# Swapping side chains on a minibinder against a predicted thioesterase

The target is a predicted thioesterase from Gammaproteobacteria.

Target sequence: MTYVDAISWDMLNPFIMPIKVLEPHTDRLGHTNNTTYLNWMEEVSWRHIDPLGMSWAAHEKLGKAMAITRTEVDYLAASHADDELYIGTWITACDGRLQSSRHFQIFRPADGKTIVRANSHYACIDMKSGKPTRMPKEFVEAHRKAMEAHGLTPAPD

Starting binder: RSLEELKKAIKELAKSFDDANLYNLKMFIEWFGDDDDFTSKKFYEHMFATIYLQLKNIGELKKYEKYFEKLEKAFEEFLKE

Folding the sequences together gives this model.
């Protein structure tokens, strides 16, 4: 079997969402628009955490959210309409109090190329005031579950 | 049709999942609904590898062995086309 040799994810056990690139996703050069990748990163992040206890309803009930403070994106290759891609994501760090980090990789199976690598950094905020606030236990637990599935160790405390 | 048989085998495996430790994998394969547009052999090769490795990593390959063997056979037929 050769299918095992086709894996080229940066880390173990990502949460994965398949992507079909469509013409509306592309710019005048025929390349997937850079902002489209950011939209897919947001979508896969929500799909990842929603079933772990961080649904939108949970956010509303708790009055707290993980807000992005910084995102770093490397655009490594172009993608085009009809490309079939995977986006994989990992929660890579969580301090158990305020901050977490997430890694993204967009991968094209057809030629084995990584299209995008990115990292996002988050801080927990109170949704009403917008001020930094401590992560509720539900958020800490969701991050722990996600990191353990990736084979990563959450920060103590 | 071999692709349709592959998708059928994927759905049978997904329906057999009843373990909380498989939520990532269940979410992943449930995304492959009847109306998805994916057709590439390399795309499905990575999908199959993902299923295998995630089941192996949590020690569940034996639990789903019959479903996985059906999936593997359907996948091999798809690759021949």
């Amino acid at each position: 079997m050769t299918y095992v040799d086709a894996i080229s994810w940066d880390m173990l056990n990502p949460f994965i969402m398949p992507i079909k690139v469509l013409e509306p996703h592309t710019d005048r050069l025929g390349h997937t628009n850079n902002t489209t990748y950011l939209n897919w990163m947001e979508e896969v992040s929500w799909r990842h955490i929603d079933p772990l206890g961080m649904s939108w309803a949970a956010h509303e009930k708790l009055g707290k959210a993980m807000a992005i403070t910084r995102t770093e994106v490397d655009y490594l290759a172009a993608s085009h309409a009809d490309d079939e891609l995977y986006i994989g994501t990992w929660i890579t760090a969580c301090d158990g109090r305020l901050q977490s980090s997430r890694h993204f990789q967009i991968f094209r199976p057809a030629d084995g190329k990584t299209i995008v690598r990115a990292n996002s950094h988050y801080a927990c905020i109170d949704m009403k005031s917008g001020k930094p606030t401590r992560m509720p236990k539900e958020f800490v637990e969701a991050h722990r579950k996600a990191m353990e599935a990736h084979g990563l160790t959450p920060a103590p405390d | 049709r071999s692709l349709e048989e592959l998708k059928k085998a994927i759905k049978e495996l997904a329906k057999s999942f009843d373990d909380a430790n498989l939520y990532n994998l269940k979410m992943f394969i449930e995304w492959f609904g009847d109306d998805d547009d994916f057709t590439s052999k390399k795309f499905y090769e990575h999908m199959f590898a993902t299923i295998y490795l995630q089941l192996k990593n949590i020690g569940e390959l034996k639990k789903y062995e019959k479903y996985f063997e059906k999936l593997e056979k359907a996948f091999e037929e798809f690759l021949k086309e």

All structures and binding outcomes here are computed rather than measured.

## Trial 1: F43G and M47L

Problem: Binder Phe43 packs against target Pro18, Glu84 and Tyr86, and binder Met47 grazes Tyr86. What would you expect from applying F43G and M47L to the parent, the best design so far?

Solution: Far weaker binding is expected. No reliable pose emerges. Glycine probably leaves a cavity and loosens the helix, though M47L may contribute.

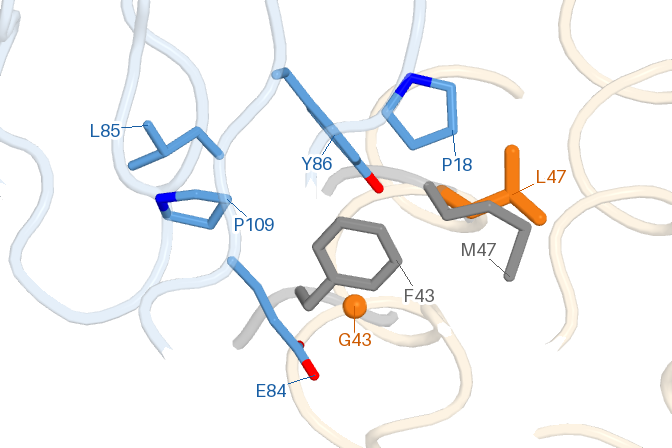
F43G and M47L near target Pro18, Glu84 and Tyr86, with old side chains gray, new ones orange and target residues blue. Throughout, dashed lines are the polar contacts of just the one model drawn; the description keeps to bonds found in a majority of the models.

## Trial 2: Y23L and F48Y

Problem: Binder Tyr23 rests on target Pro51 and Leu52, and binder Phe48 on target Tyr3. Is predicted binding gained or reduced with Y23L and F48Y?

Solution: Reduced. Tyr48 keeps target Tyr3 and adds Met1, but Leu23 only brushes Leu52. Leucine may be too short to cover that nonpolar patch.

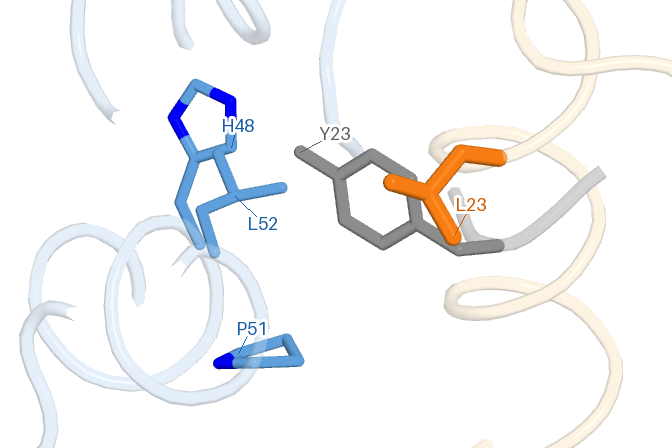
Y23L beside target Pro51 and Leu52.

## Trial 3: F32L and E76D

Problem: Binder Phe32 contacts target Tyr86, while binder Glu76 skims target Met1. Would one anticipate weaker predicted binding than the parent's with F32L and E76D?

Solution: No, comparable binding is predicted, and the parent stays. Leu32 moves to target Pro18 and Asp76 has no lasting contact. A smaller hydrophobic residue apparently suffices at 32.

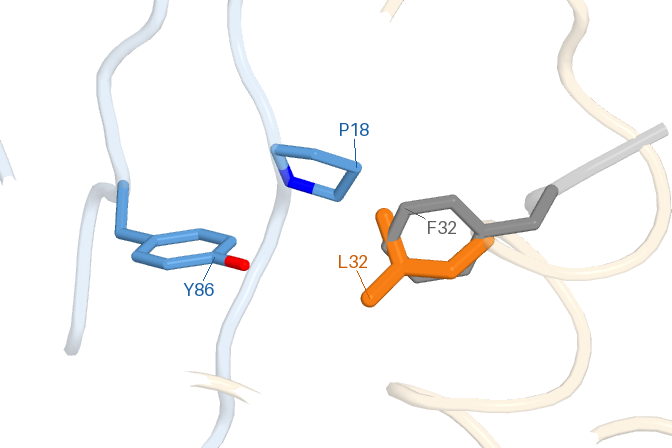
F32L with target Pro18 and Tyr86.

## Trial 4: F28M and F48A

Problem: Binder Phe28 lies against target Ile16 and Tyr86, and binder Phe48 against target Tyr3. If the parent acquires F28M and F48A, which way does predicted binding move?

Solution: Probably nowhere, so neither is kept. Met28 contacts target Ile16 and Pro18, and Ala48 still meets Tyr3. Neither ring seems essential.

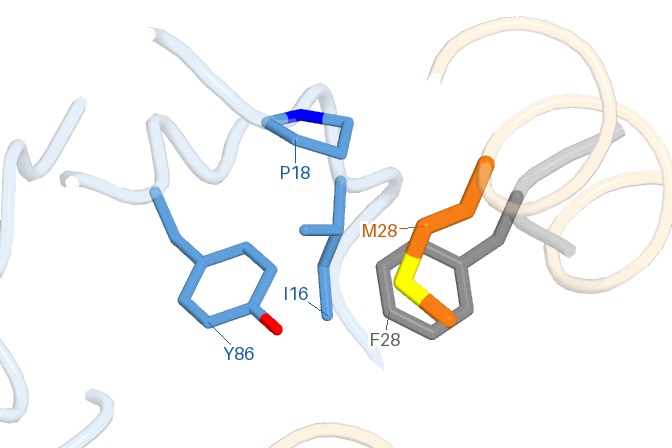
F28M among target Ile16, Pro18 and Tyr86.

## Trial 5: F38E and E45A

Problem: Binder Phe38, in a loop, nestles among target Pro18, Ile19, Lys20 and Glu84. Binder Glu45 touches target Tyr3. Do F38E and E45A strengthen predicted binding?

Solution: No, it weakens sharply, and the pose becomes uncertain. A likely cause is replacing a well-packed ring with a negative charge beside target Glu84, though the swaps are not separated.

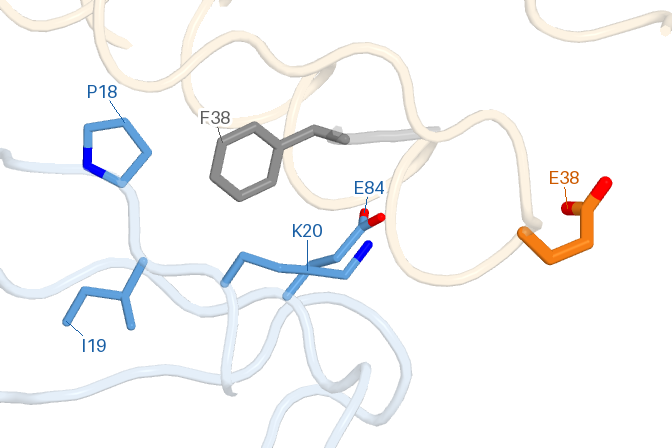
F38E, overlaid on the parent's pose, near target Pro18, Lys20 and Glu84.

## Trial 6: F32G and F48E

Problem: Binder Phe32 and Phe48 meet target Tyr86 and Tyr3, respectively. What would you expect from F32G and F48E?

Solution: Much weaker binding is expected. The binder finds no convincing placement. Glycine removes packing and glutamate puts charge on a hydrophobic contact, so either could be responsible.

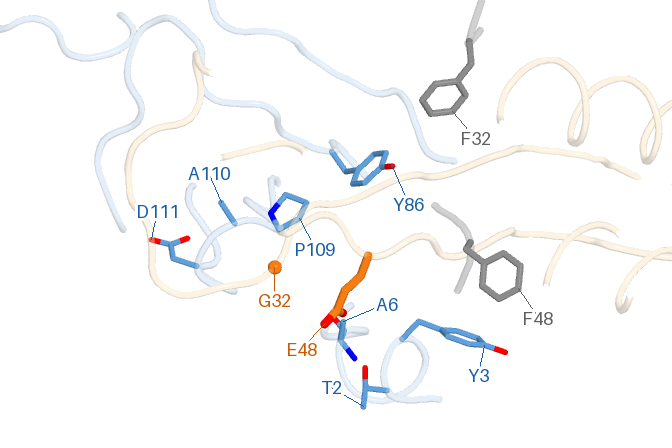
F48E and F32G, overlaid on the parent's pose, with target Tyr3 and Tyr86.

## Trial 7: W31Q and A49N

Problem: Binder Trp31 leans on target Pro18 and Arg47, and binder Ala49 on target Tyr3 and Ile7. Is predicted binding gained or reduced with W31Q and A49N?

Solution: Gained, and this variant becomes the parent. Gln31 packs against target Met17 and Pro18 and hydrogen-bonds to Arg47 and the Ile16 backbone, while Asn49 makes only glancing contacts. Glutamine's amide, both donor and acceptor, plausibly suits this polar spot. However, binder His46 and Glu72 also gain hydrogen bonds, to target Trp9 and Tyr3 respectively, so the credit is uncertain.

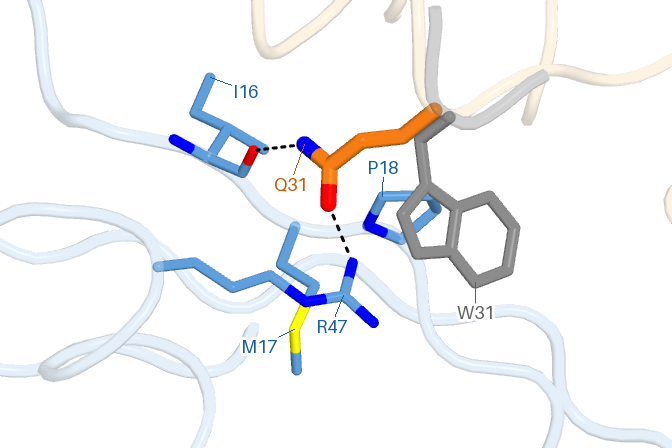
W31Q with target Ile16, Met17, Pro18 and Arg47.

## Trial 8: L3E and M27Q

Problem: Binder Leu3 has no regular target contact, and binder Met27 sits on target Phe15. Would one anticipate weaker predicted binding with L3E and M27Q?

Solution: Yes, far weaker binding is predicted. Gln27 still meets target Phe15 and Glu3 stays off the interface, so contacts do not explain it. Added polarity might disfavor that ring or disturb the binder's fold.

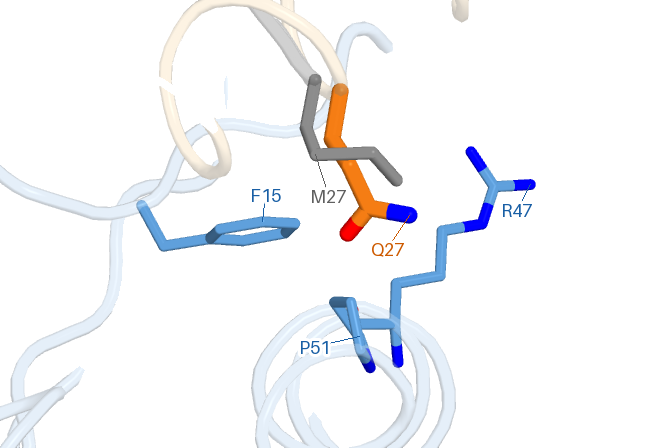
M27Q beside target Phe15, Arg47 and Pro51.

## Trial 9: F38H and F48V

Problem: Binder Phe38 contacts target Pro18, Ile19, Lys20 and Glu84, while binder Phe48 now touches target Met1 and Tyr3. With F38H and F48V, which way does predicted binding move?

Solution: Downward. His38 keeps those neighbors and even hydrogen-bonds to the target's Ile19 backbone, while Val48 loses Tyr3. The new bond may not repay burying a more polar ring, or β-branched valine may strain its helix.

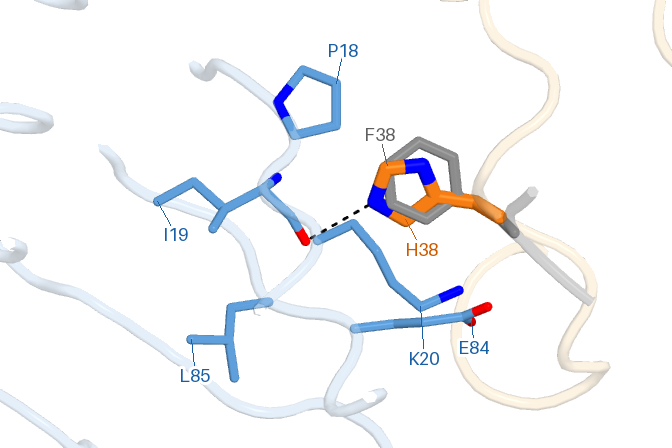
F38H among target Pro18, Ile19, Lys20 and Glu84.

## Trial 10: F32M and L53E

Problem: In this parent, binder Phe32 spans target Pro18 and Tyr86, and binder Leu53 grazes target Ala6. Do F32M and L53E strengthen predicted binding?

Solution: No, it stays about the same, and the parent is retained. Met32 keeps target Pro18, and Glu53 brushes Val4 and Asp5. Position 32 again seems to accept a nonaromatic hydrophobe, while 53 may be peripheral enough to tolerate charge.

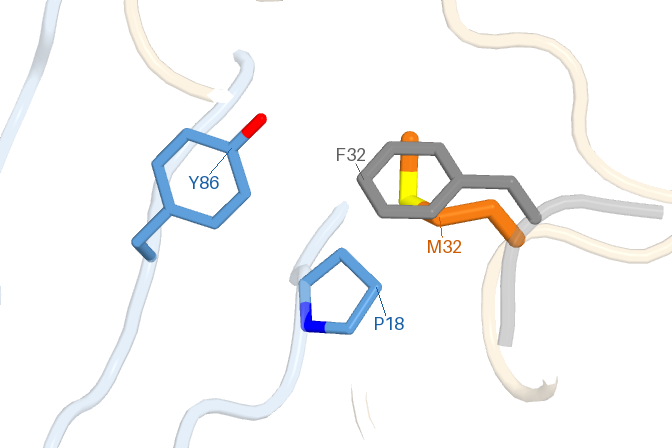
F32M near target Pro18 and Tyr86.

## Trial 11: F32Y and E72D

Problem: Binder Phe32 touches target Pro18 and Tyr86. Binder Glu72 packs against target Met1 and hydrogen-bonds to Tyr3. What would you expect from F32Y and E72D?

Solution: Weaker binding is expected. Tyr32 loses target Tyr86, and the shorter Asp72 loses the bond to Tyr3. An awkward hydroxyl or the reduced reach could account for it.

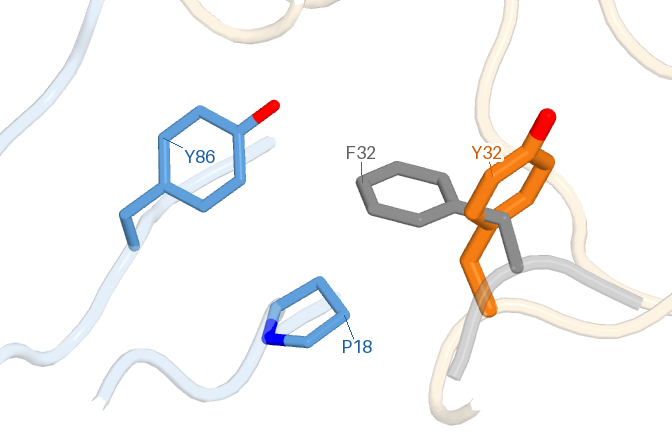
F32Y beside target Pro18 and Tyr86.

## Trial 12: F32Y and F75A

Problem: Binder Phe32 lies on target Pro18 and Tyr86, and binder Phe75 on target Met1. Is predicted binding gained or reduced with F32Y and F75A?

Solution: Greatly reduced. Tyr32 meets target Met17 and Pro18 and hydrogen-bonds to Arg47, but binder Gln31 loses its bond to the target's Ile16 backbone. Ala75 scarcely reaches Met1. Tyrosine may disturb its neighbor, and the steeper fall than with E72D suggests Phe75's bulk matters too.

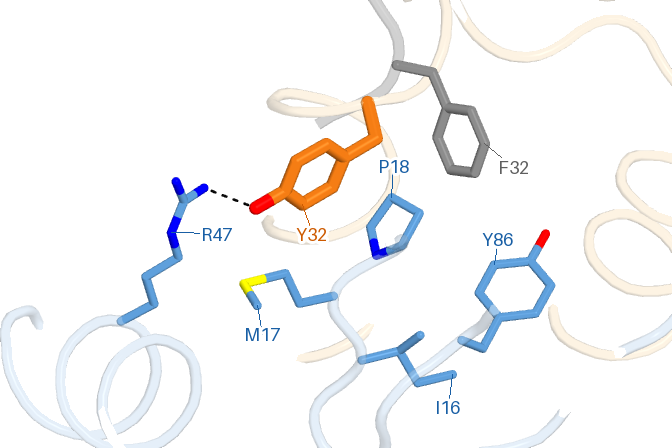
F32Y with target Ile16, Met17, Pro18 and Arg47.

## Trial 13: S40Y and Q54Y

Problem: Binder Ser40 makes a backbone hydrogen bond with target Glu84, and binder Gln54 skims target Asn13 and Pro14. Would one anticipate weaker predicted binding with S40Y and Q54Y?

Solution: Yes, much weaker binding is predicted. Without a dependable pose, the cause is unclear, but either bulky ring could crowd the interface.

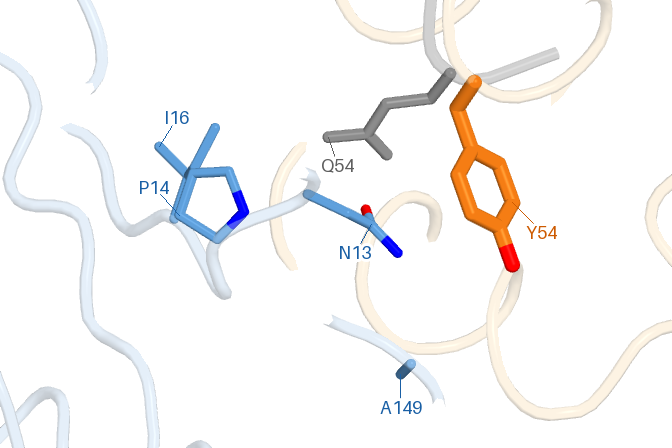
Q54Y, overlaid on the parent's pose, near target Asn13 and Pro14.

## Trial 14: F28V and E45I

Problem: Binder Phe28 covers target Ile16 and Tyr86, while binder Glu45 now has no persistent contact. With F28V and E45I, which way does predicted binding move?

Solution: Downward. Val28 reaches only target Ile16, Ile45 grazes Tyr3, and binder Gln31 loses its hold on target Ile16, Met17 and Pro18. Valine probably lacks the reach that methionine preserved, although E45I may share the blame.

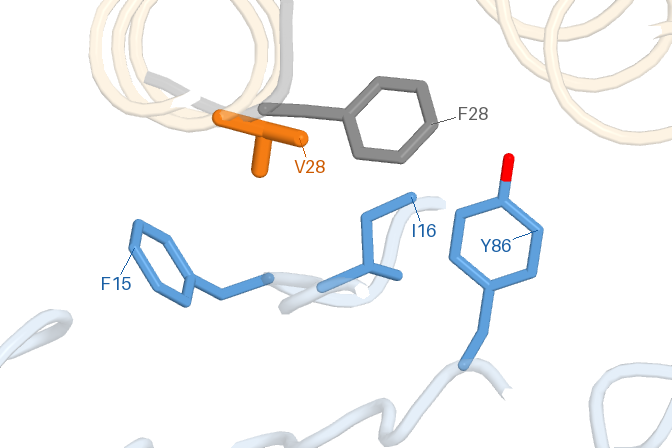
F28V beside target Ile16 and Tyr86.

## Trial 15: F43I and Q54M

Problem: Binder Phe43 packs against target Pro18, Glu84 and Tyr86, with a backbone hydrogen bond to Tyr86. Binder Gln54 brushes target Asn13 and Pro14. Do F43I and Q54M strengthen predicted binding?

Solution: No, it becomes far weaker. Ile43 loses target Pro18 but keeps the rest, and Met54 settles against Asn13. Branched isoleucine may fill the site poorly, or position 54 may prefer a polar amide.

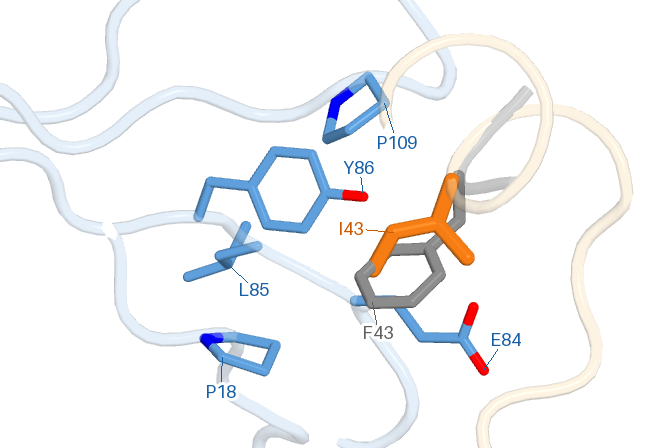
F43I among target Pro18, Glu84 and Tyr86.

## Trial 16: E45N and Y52E

Problem: Binder Glu45 has no steady partner, and binder Tyr52 rests on target Tyr3. What would you expect from E45N and Y52E?

Solution: Weaker binding is expected. Asn45 just reaches target Asp5, Glu52 disengages, and binder Phe48 and Phe68 also release target Tyr3. Introducing charge probably breaks up this aromatic cluster.

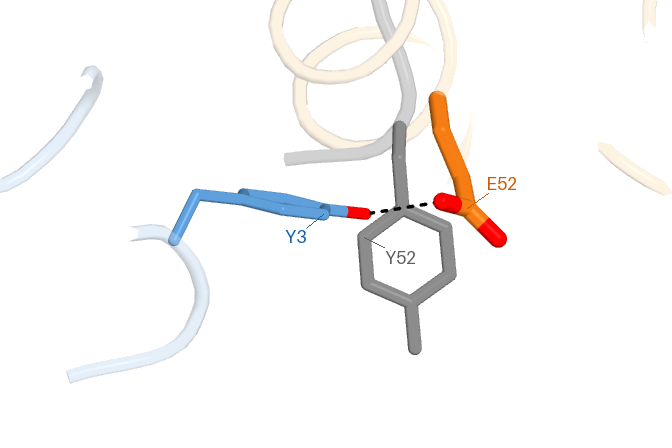
Y52E near target Tyr3.

## Trial 17: F32L and F43M

Problem: Binder Phe32 and Phe43 both contact target Pro18 and Tyr86, and Phe43 also meets Glu84. Is predicted binding gained or reduced with F32L and F43M?

Solution: Greatly gained, making this the new parent. Leu32 keeps both partners. Met43 gives up target Pro18 but adds Leu85 and Pro109, retaining Glu84, Tyr86 and the backbone hydrogen bond. Long, flexible methionine may fit where glycine and isoleucine cannot. F32L appears in a neutral pair earlier, which points toward F43M, but the swaps could cooperate. The hydrogen bonds to target Trp9 and Tyr3 disappear, so they seem dispensable.

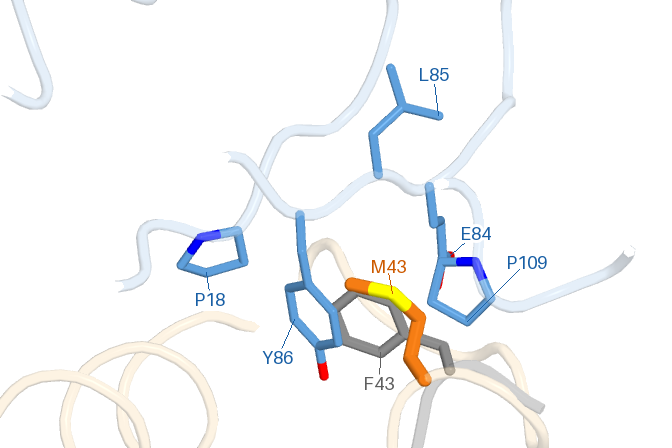
F43M with target Glu84, Leu85, Tyr86 and Pro109.

## Trial 18: Y23W and F28K

Problem: Binder Tyr23 contacts target Phe15, Pro51 and Leu52, and binder Phe28 contacts target Ile16 and Tyr86. Would one anticipate weaker predicted binding with Y23W and F28K?

Solution: Yes, far weaker binding is predicted. No trustworthy pose results. Lysine would bring charge into a hydrophobic patch, and tryptophan may be too large.

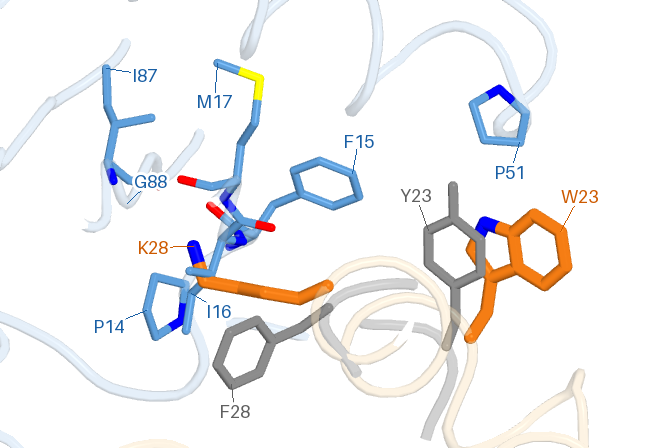
Y23W and F28K, overlaid on the parent's pose, near target Phe15, Ile16 and Pro51.

## What this target wants from a binder

The best design comes from trial 17 and carries W31Q, F32L, F43M and A49N. It is predicted to bind far better than the start, with a confidently modelled interface.

Final binder: RSLEELKKAIKELAKSFDDANLYNLKMFIEQLGDDDDFTSKKMYEHMFNTIYLQLKNIGELKKYEKYFEKLEKAFEEFLKE

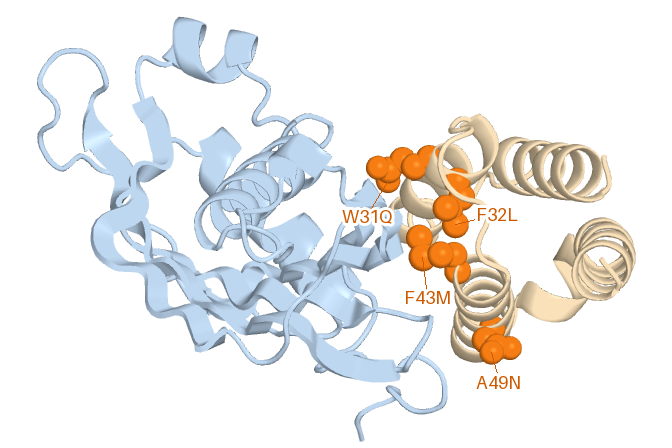
The final complex, with the target pale blue, the binder pale orange and side chains that differ from the start as orange spheres.

Because swaps come in pairs, individual preferences remain inferences. The predictions favor hydrophobic cover along the target's strands: binder Met27 on Phe15, phenylalanine or methionine at 28 on Ile16, Leu32 on Pro18 and Tyr86, Phe38 beside Pro18 through Lys20, and Met43 between Glu84, Tyr86 and Pro109. Binder Tyr23 extends that cover to target Pro51 and Leu52.

They also favor polar groups with partners. Binder Gln31 bonds to target Arg47 and the Ile16 backbone, binder Gln54 to target Asn13, and the backbone of the binder's loop to target Lys20 and Glu84.

The predictions disfavor charge at binder positions 28, 38, 48 or 52, glycine at 32 or 43, short branched side chains at 28 or 43, and tyrosine at 32. An extra hydrogen bond does not reliably compensate for poorer packing.